The surface this nanobody covers is made mostly of strands and loops, rich in threonine and alanine, with some tyrosine and a glutamate. It belongs to a DUF4183 domain-containing protein from Bacillota.

Target sequence: MAIVKQFMGAERFIATIGDGTGTGATFTIPATAFTDDTGAAATAFPTAPAYYNLYLNGVLQTADTSTLTTTEVTIPDGDTLNPGVPVIIECVVN

Starting nanobody: QVQLVESGGGLVQAGGSLRLSCAASGRTISDYTVGWFRQAPGKERDIVAAINDNGDKTYYADSVKGRFTISRDNAKNTVYLQMNSLKPEDTAVYYCNAELPMKGNGPYYDSWGQGTQVTVSS

Here is the predicted structure of the unmutated complex.
């Protein structure tokens, strides 16, 4: 009997709060503002990730604090944070 | 849940224009972020343009900025891609994608259309 390992990988993206636009509930950071794992500017977040993690200033955020699409992350009230705060998105893909 | 049908593709001369439509049914498109993606033979599917659910934010790949315009008409449940100043390198199958914003713990929900061929001759 063979055990089949589940294929999983991660794609990581980094930007700063200052890369975002909007205020309050509409504060977003476009995917193109992030640097990806190759060191290049991202073009989009992955489609159909299994889940993602958001880190603000190195601190993992709970799922209720953001939403993600292929083109942007939305972080309500993120405009109240220091513009230099690093933002990391880790998308886990199959 | 939402079904998407692309239309408006075809053969066009370089410098010409086409308008693609992504008609939604089953659900209102107004809750979705909608993107246009394209795939040329032997290449990966790449994002071209997107418009968020509110319609107030748009995204364009650098290769199409200034030439392509995405718009939505929620009354007609349709998203459009106006493609101007077309080049042979725009030749691809164009797909519409509708996605709901996901939370970090998932799940991810989206739907794809079947695609429409755009061919730009030199």
């Amino acid at each position: 009997m063979a055990i089949v390992k589940q294929f999983m990988g991660a794609e990581r993206f980094i930007a700063t709060i200052g890369d975002g636009t909007g205020t309050g509930a509409t504060f977003t950071i476009p995917a193109t503002a992030f640097t990806d794992d190759t060191g290049a500017a991202a073009t989009a977040f992955p489609t159909a990730p299994a889940y993602y993690n958001l880190y603000l200033n190195g601190v993992l955020q709970t799922a209720d604090t953001s939403t993600l699409t292929t083109t942007e992350v939305t972080i309500p009230d993120g405009d109240t944070l220091n513009p230099g705060v690093p933002v990391i998105i880790e998308c886990v893909v199959n | 849940q939402v079904q998407l049908v692309e239309s408006g593709g075809g053969l066009v001369q370089a410098g010409g224009s086409l308008r693609l439509s992504c008609a939604a049914s089953g659900r209102t498109i107004s809750d979705y972020t909608v993107g246009w993606f394209r795939q040329a033979p032997g290449k990966e599917r790449d994002i071209v343009a997107a418009i968020n659910d509110n319609g107030d934010k748009t995204y364009y790949a650098d290769s199409v900025k200034g030439r392509f315009t995405i718009s939505r008409d929620n009354a007609k449940n349709t998203v459009y891609l106006q493609m101007n100043s077309l080049k042979p390198e725009d030749t691809a199958v164009y797909y519409c994608n509708a996605e709901l914003p996901m939370k970090g713990n998932g799940p991810y929900y989206d739907s794809w259309g079947q695609g429409t061929q755009v061919t730009v001759s030199s």

Numbering runs sequentially along each chain and follows no antibody scheme. The structures are computer predictions, and every outcome is calculated from their interfaces, not measured. Each variant is built on, and compared with, the best design so far, called the template.

Q: Should we expect the binder's Tyr108→Ala to leave binding intact, or change it?

A: Change it, for the better, according to the prediction. In CDR3, the tyrosine lies across the target's Thr47, Ala48 and Pro49, while alanine reaches only Ala48. Elsewhere on the binder, Lys57 gains a salt bridge to the target's Glu72, Trp112 meets Thr47, and Thr33 slips off Thr69. Removing the bulky ring may let the nanobody settle more comfortably. This variant becomes the template.

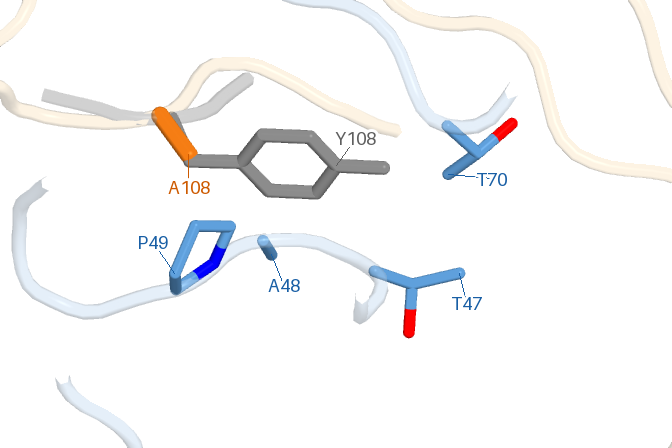
Tyr108→Ala, with the old side chain in gray, the new one in orange, and the target's Thr47, Ala48, Pro49 and Thr70 in blue. Dashes in these pictures mark polar contacts in a single prediction; the text goes by what most predictions agree on, which may be fewer bonds.

Q: Which way does predicted affinity move with Met102→Ile in CDR3?

A: Steeply downward. The methionine nestles against the target's Pro49, Tyr52 and Leu68, and its backbone hydrogen-bonds to that of Leu68. With isoleucine, the complex cannot be modelled with confidence. A side chain that branches close to the backbone probably fits poorly where a slender, flexible one sits. Met102 stays.

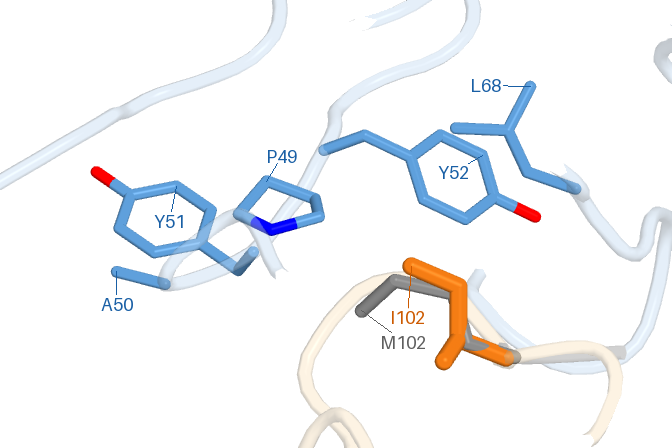
Met102→Ile beside the target's Pro49, Tyr52 and Leu68.

Q: In short, what is the expected effect of Lys57→Arg in CDR2 together with Asp110→His in CDR3?

A: They are expected to enhance binding. Arginine keeps the salt bridge to the target's Glu72 and also rests against that residue, though lysine's hydrogen bond to Thr28 goes. Aspartate only grazes the target's Ala48, whereas histidine sits against Thr47 and Ala48 and hydrogen-bonds to the Thr47 backbone. The binder's Ile47 loses touch with the target's Ala44. Either substitution could account for the gain, and both enter the template.

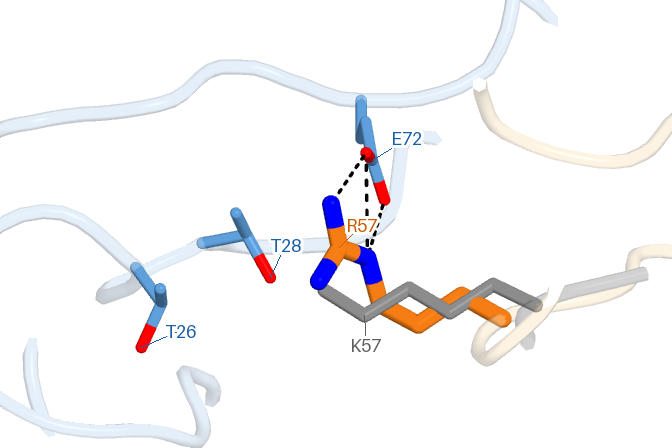
Lys57→Arg with the target's Thr26, Thr28 and Glu72.

Q: Is predicted binding stronger or weaker with Gly106→His in CDR3?

A: Much weaker. Glycine just brushes the target's Ala50, and histidine finds no lasting partner. The binder's Lys103 picks up the target's Thr67, but Asn105 leaves Ala63, and Ala108 and His110 both leave Ala48. Those losses suggest that the loop's shape depends on glycine's small size or backbone freedom. The template is unchanged.

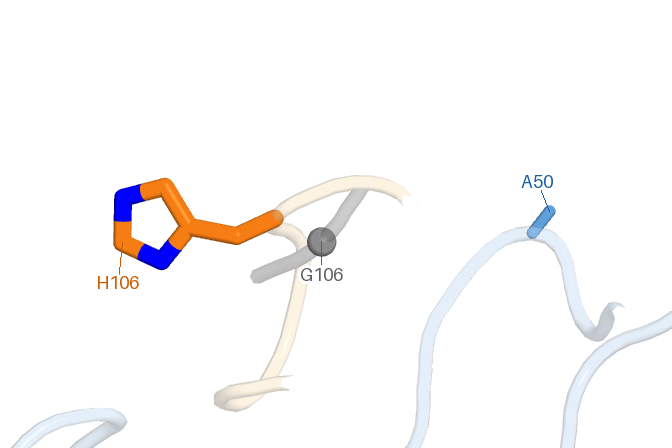
Gly106→His near the target's Ala50.

Q: Would Asn105→Trp, next door in CDR3, be expected to change binding?

A: Yes, greatly and for the worse. Tryptophan touches the target's Ala63 just as asparagine does, so the large ring earns no new partner, and the binder's His110 loses Ala48. These modest changes do not fully explain the drop. Asn105 is retained.

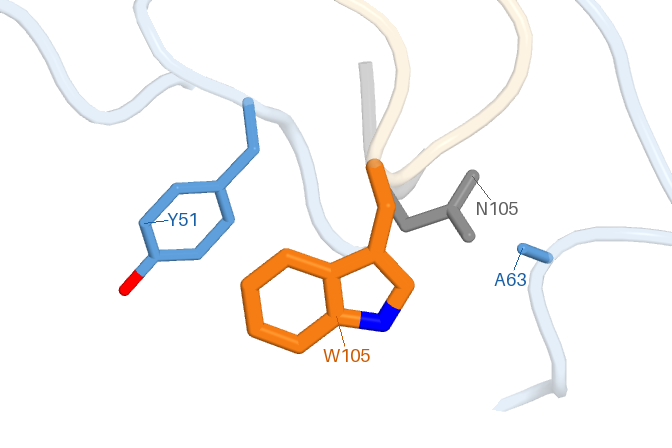
Asn105→Trp with the target's Tyr51 and Ala63.

Q: Where does computed affinity go with Pro101→Leu in CDR3?

A: Far down. The proline ring lies against Thr67 and Thr69 on a target strand, and the leucine variant has no reliable predicted placement. Leucine is also nonpolar, so shape or proline's backbone rigidity may be what matters. The template keeps proline.

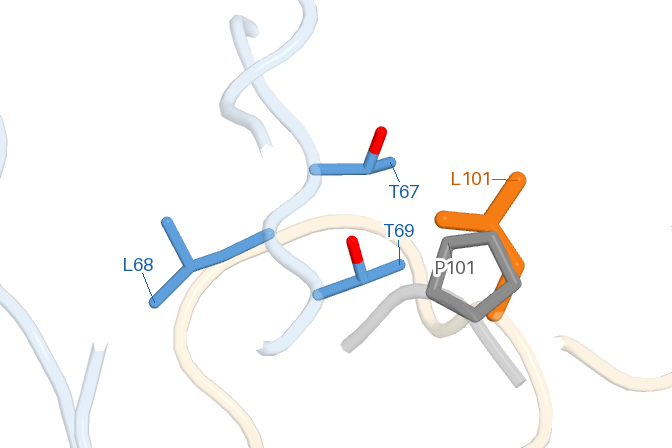
Pro101→Leu facing the target's Thr67, Leu68 and Thr69.

Q: Briefly, what should Pro101→Ser do to binding?

A: It is expected to diminish it greatly. Serine only skims the target's Thr67, Leu68 and Thr69, where proline fits closely against the threonines. Since a small residue fails too, excess bulk is unlikely to be the whole story. Proline probably both supplies a snug surface and steadies the loop, and it stays.

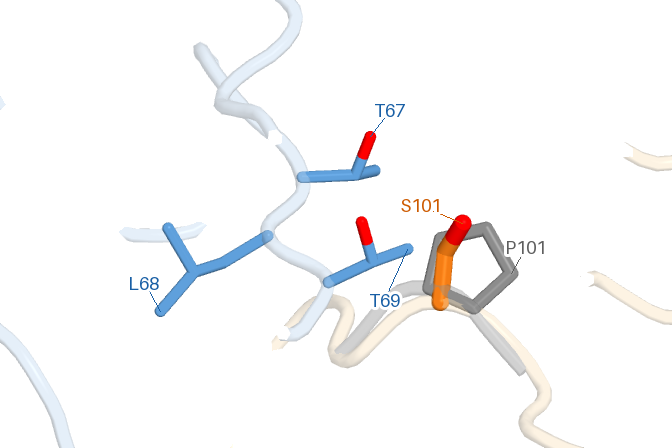
Pro101→Ser alongside the target's Thr67, Leu68 and Thr69.

Q: Stronger or weaker: how is binding modelled with Asn52→Leu in CDR2 plus Pro101→Glu?

A: Far weaker, with no trustworthy arrangement of the complex. The binder's Asn52 has no consistent target contact to lose, while glutamate replaces the ring lying on the target's Thr67 and Thr69 with a flexible, charged chain. The earlier variants make proline's loss the likelier cause, though Leu52 is not tested alone. Neither is kept.

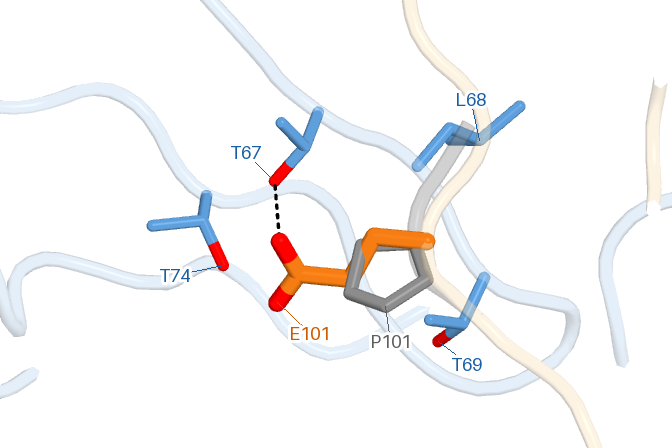
Pro101→Glu with the target's Thr67, Leu68, Thr69 and Thr74.

Q: Should we expect Met102→Ile combined with Gly104→Arg, both in CDR3, to leave binding intact or alter it?

A: Alter it, much for the worse, and the predicted placement is again uncertain. In the template, Gly104 makes a backbone-to-backbone hydrogen bond with the target's Tyr52, and Met102 makes one with Leu68. Isoleucine alone is already enough for such a result, so we learn only that arginine does not rescue it. The pair is dropped.

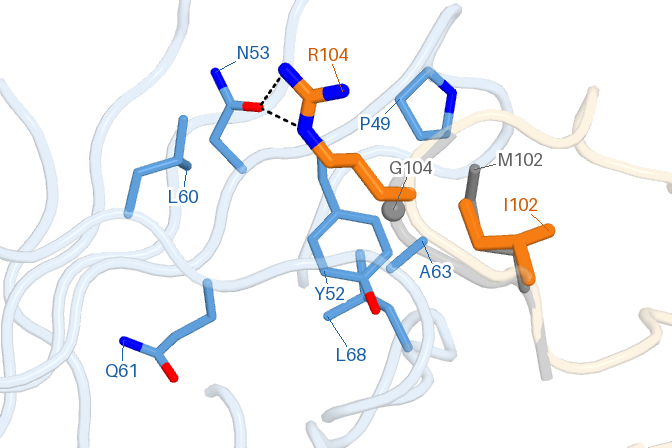
Met102→Ile and Gly104→Arg among the target's Pro49, Tyr52, Gln61 and Leu68.

Q: In which direction does Glu99→Ala in CDR3 shift predicted affinity?

A: Sharply downward. Glutamate lies along the target's Thr69 and Thr70 and hydrogen-bonds to both the side chain and backbone of Thr70. Alanine is too short, lacks the carboxylate and holds no contact. The binder's Thr33, Ile47 and Arg57 pick up the target's Thr69, Ala44 and Thr28 respectively, but this apparently cannot replace a polar anchor. Glu99 remains.

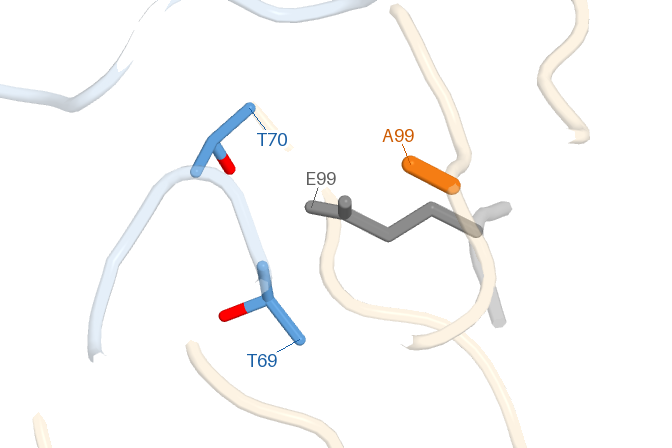
Glu99→Ala opposite the target's Thr69 and Thr70.

Q: What is the short answer on Thr33→Tyr in CDR1?

A: It is expected to enhance binding. Threonine hardly reaches the target's Thr69, whereas tyrosine leans on Thr69 and Glu72 and hydrogen-bonds to Glu72. The ring seems to span a gap, bringing a hydroxyl to a carboxylate that the binder's Arg57 already engages. Tyr33 joins the template.

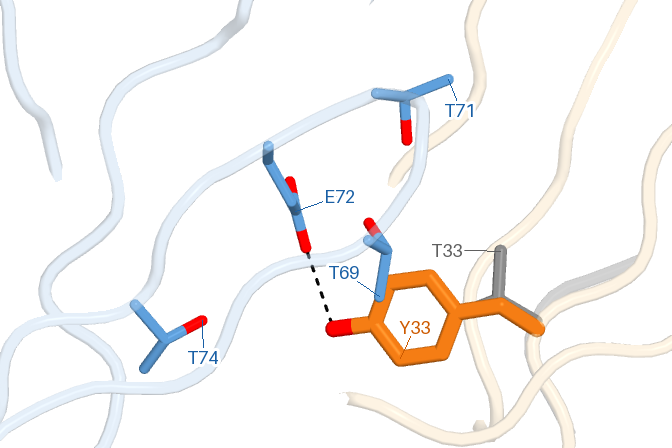
Thr33→Tyr with the target's Thr69, Thr71, Glu72 and Thr74.

Q: Does Arg57→Gly make predicted binding stronger or weaker?

A: Weaker. Arginine rests against the target's Glu72 and pairs with its negative charge. Glycine has no side chain to do either and keeps no stable contact, which likely explains the loss. Arg57 stays.

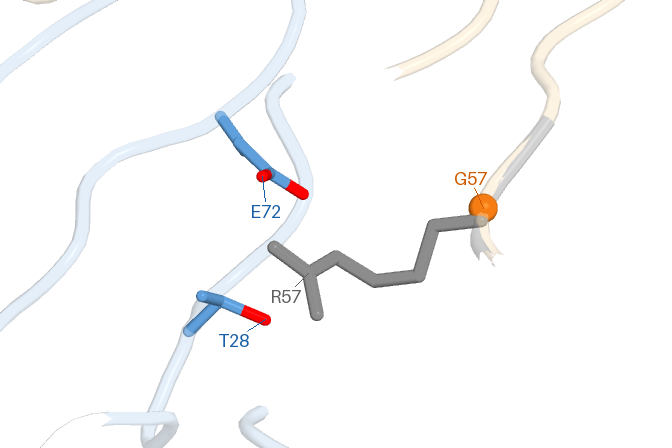
Arg57→Gly near the target's Thr28 and Glu72.

Q: Is binding expected to hold or change with Arg57→Lys plus Pro101→Asn?

A: To change, very much for the worse. No convincing complex emerges, so neither the salt bridge to the target's Glu72 nor the fit against Thr67 and Thr69 can be assessed. Lysine forms that salt bridge in an earlier template, which points to the missing proline, although this variant cannot separate the two. Both are set aside.

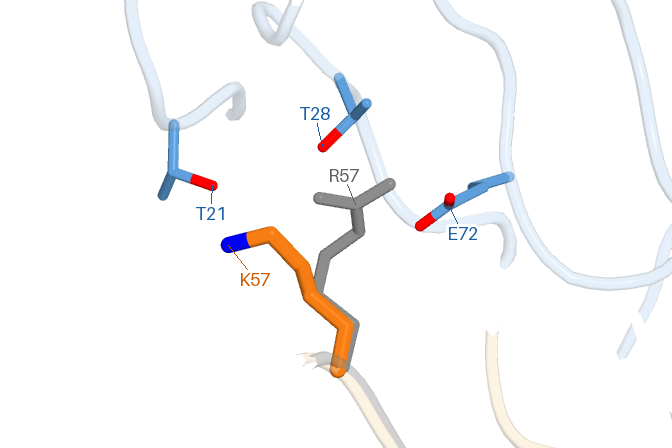
Arg57→Lys, with the variant laid onto the earlier design's pose, near the target's Thr21, Thr28 and Glu72.

Q: Which way does modelled affinity move with Arg57→Leu?

A: A long way down. Leucine makes only glancing contact with the target's Glu72 and cannot form a salt bridge. As with glycine, the lost charge pairing is a plausible cause. The contacts do not show why leucine fares worse, though a greasy group beside a carboxylate is generally unfavorable. The template keeps arginine.

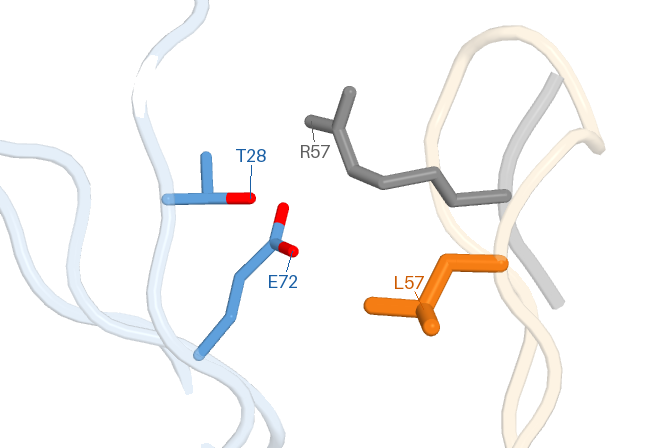
Arg57→Leu beside the target's Thr28 and Glu72.

Q: What is the expected effect of Pro101→Trp?

A: Greatly diminished binding. Proline's close fit to the target's Thr67 and Thr69 gives way to a model too uncertain to interpret. Replacements large and small now share this poor outcome, consistent with a need for proline's compact, rigid ring. Tryptophan is not adopted.

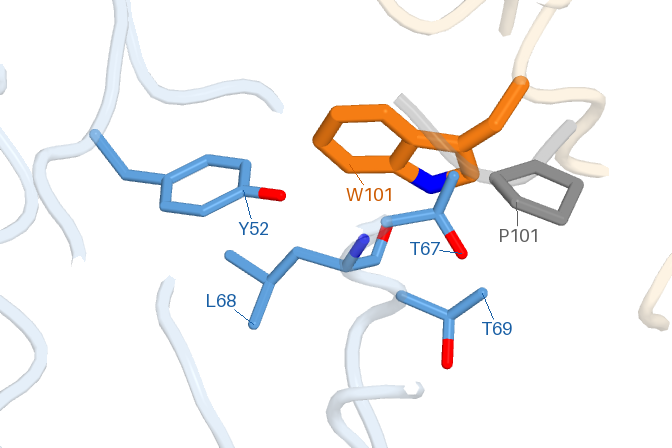
Pro101→Trp, with the variant laid onto the earlier design's pose, by the target's Tyr52, Thr67, Leu68 and Thr69.

Q: With Tyr59→Trp in CDR2 and Gly104→Leu in CDR3, is predicted binding stronger or weaker?

A: Weaker. Tryptophan covers the target's Thr32 and Thr71, as tyrosine does. Leucine touches the target's Tyr52, Asn53, Gln61 and Thr62, but glycine's backbone hydrogen bond to Tyr52 disappears. The binder's Met102 gains the target's Tyr51, while Phe37 loses Thr47. The backbone bond may be worth more than the added contact, but neither substitution is isolated, and neither is kept.

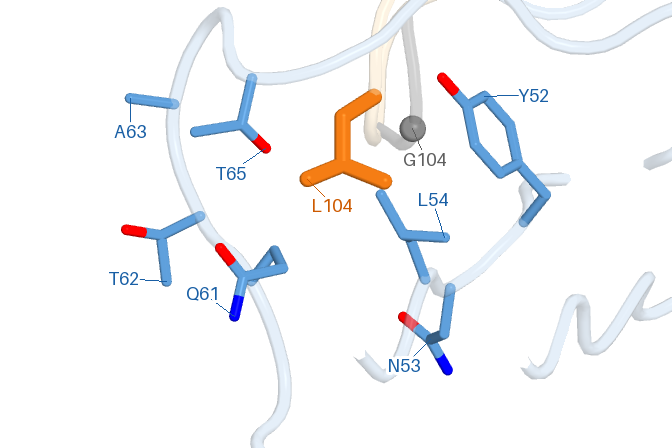
Gly104→Leu amid the target's Tyr52, Asn53, Gln61 and Thr62.

The best design overall carries Thr33→Tyr, Lys57→Arg, Tyr108→Ala and Asp110→His. It is predicted to bind far better than the starting nanobody, and its interface is modelled with confidence.

Final sequence: QVQLVESGGGLVQAGGSLRLSCAASGRTISDYYVGWFRQAPGKERDIVAAINDNGDRTYYADSVKGRFTISRDNAKNTVYLQMNSLKPEDTAVYYCNAELPMKGNGPAYHSWGQGTQVTVSS

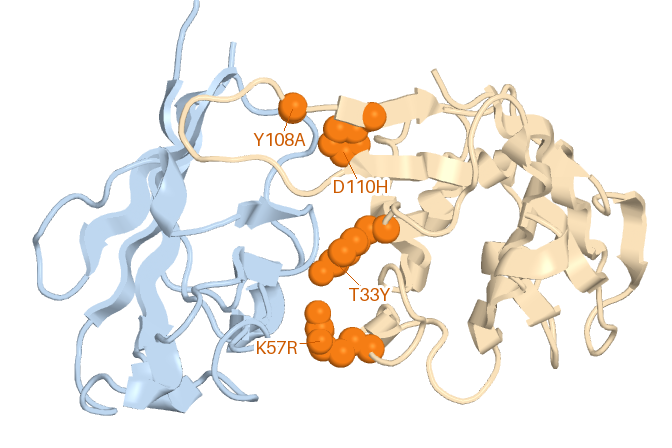
The whole final complex, with the target in pale blue, the binder in pale orange, and side chains that differ from the start as orange spheres.

The predictions favor a binder whose CDR3 closely follows the target's strands. That means Glu99 hydrogen-bonding to Thr70, a rigid Pro101 against Thr67 and Thr69, and an unbranched Met102 among Pro49, Tyr52 and Leu68. Backbone hydrogen bonds from the binder's Met102 and Gly104 tie the loop down. Further along, the models prefer modest side chains at Asn105, Gly106 and Ala108, with His110, introduced alongside Arg57, lying against the target's Thr47 and Ala48.

Outside CDR3, they favor surrounding the target's Glu72 with a positive charge from Arg57 and a hydrogen-bonding ring from Tyr33. The aromatic Tyr59 covers the target's Thr32 and Thr71, and the framework's Phe37 meets Thr47. The substitutions they argue against are those that replace Pro101, branch position 102, strip the charge from position 57 or 99, or add bulk at positions 105 and 106.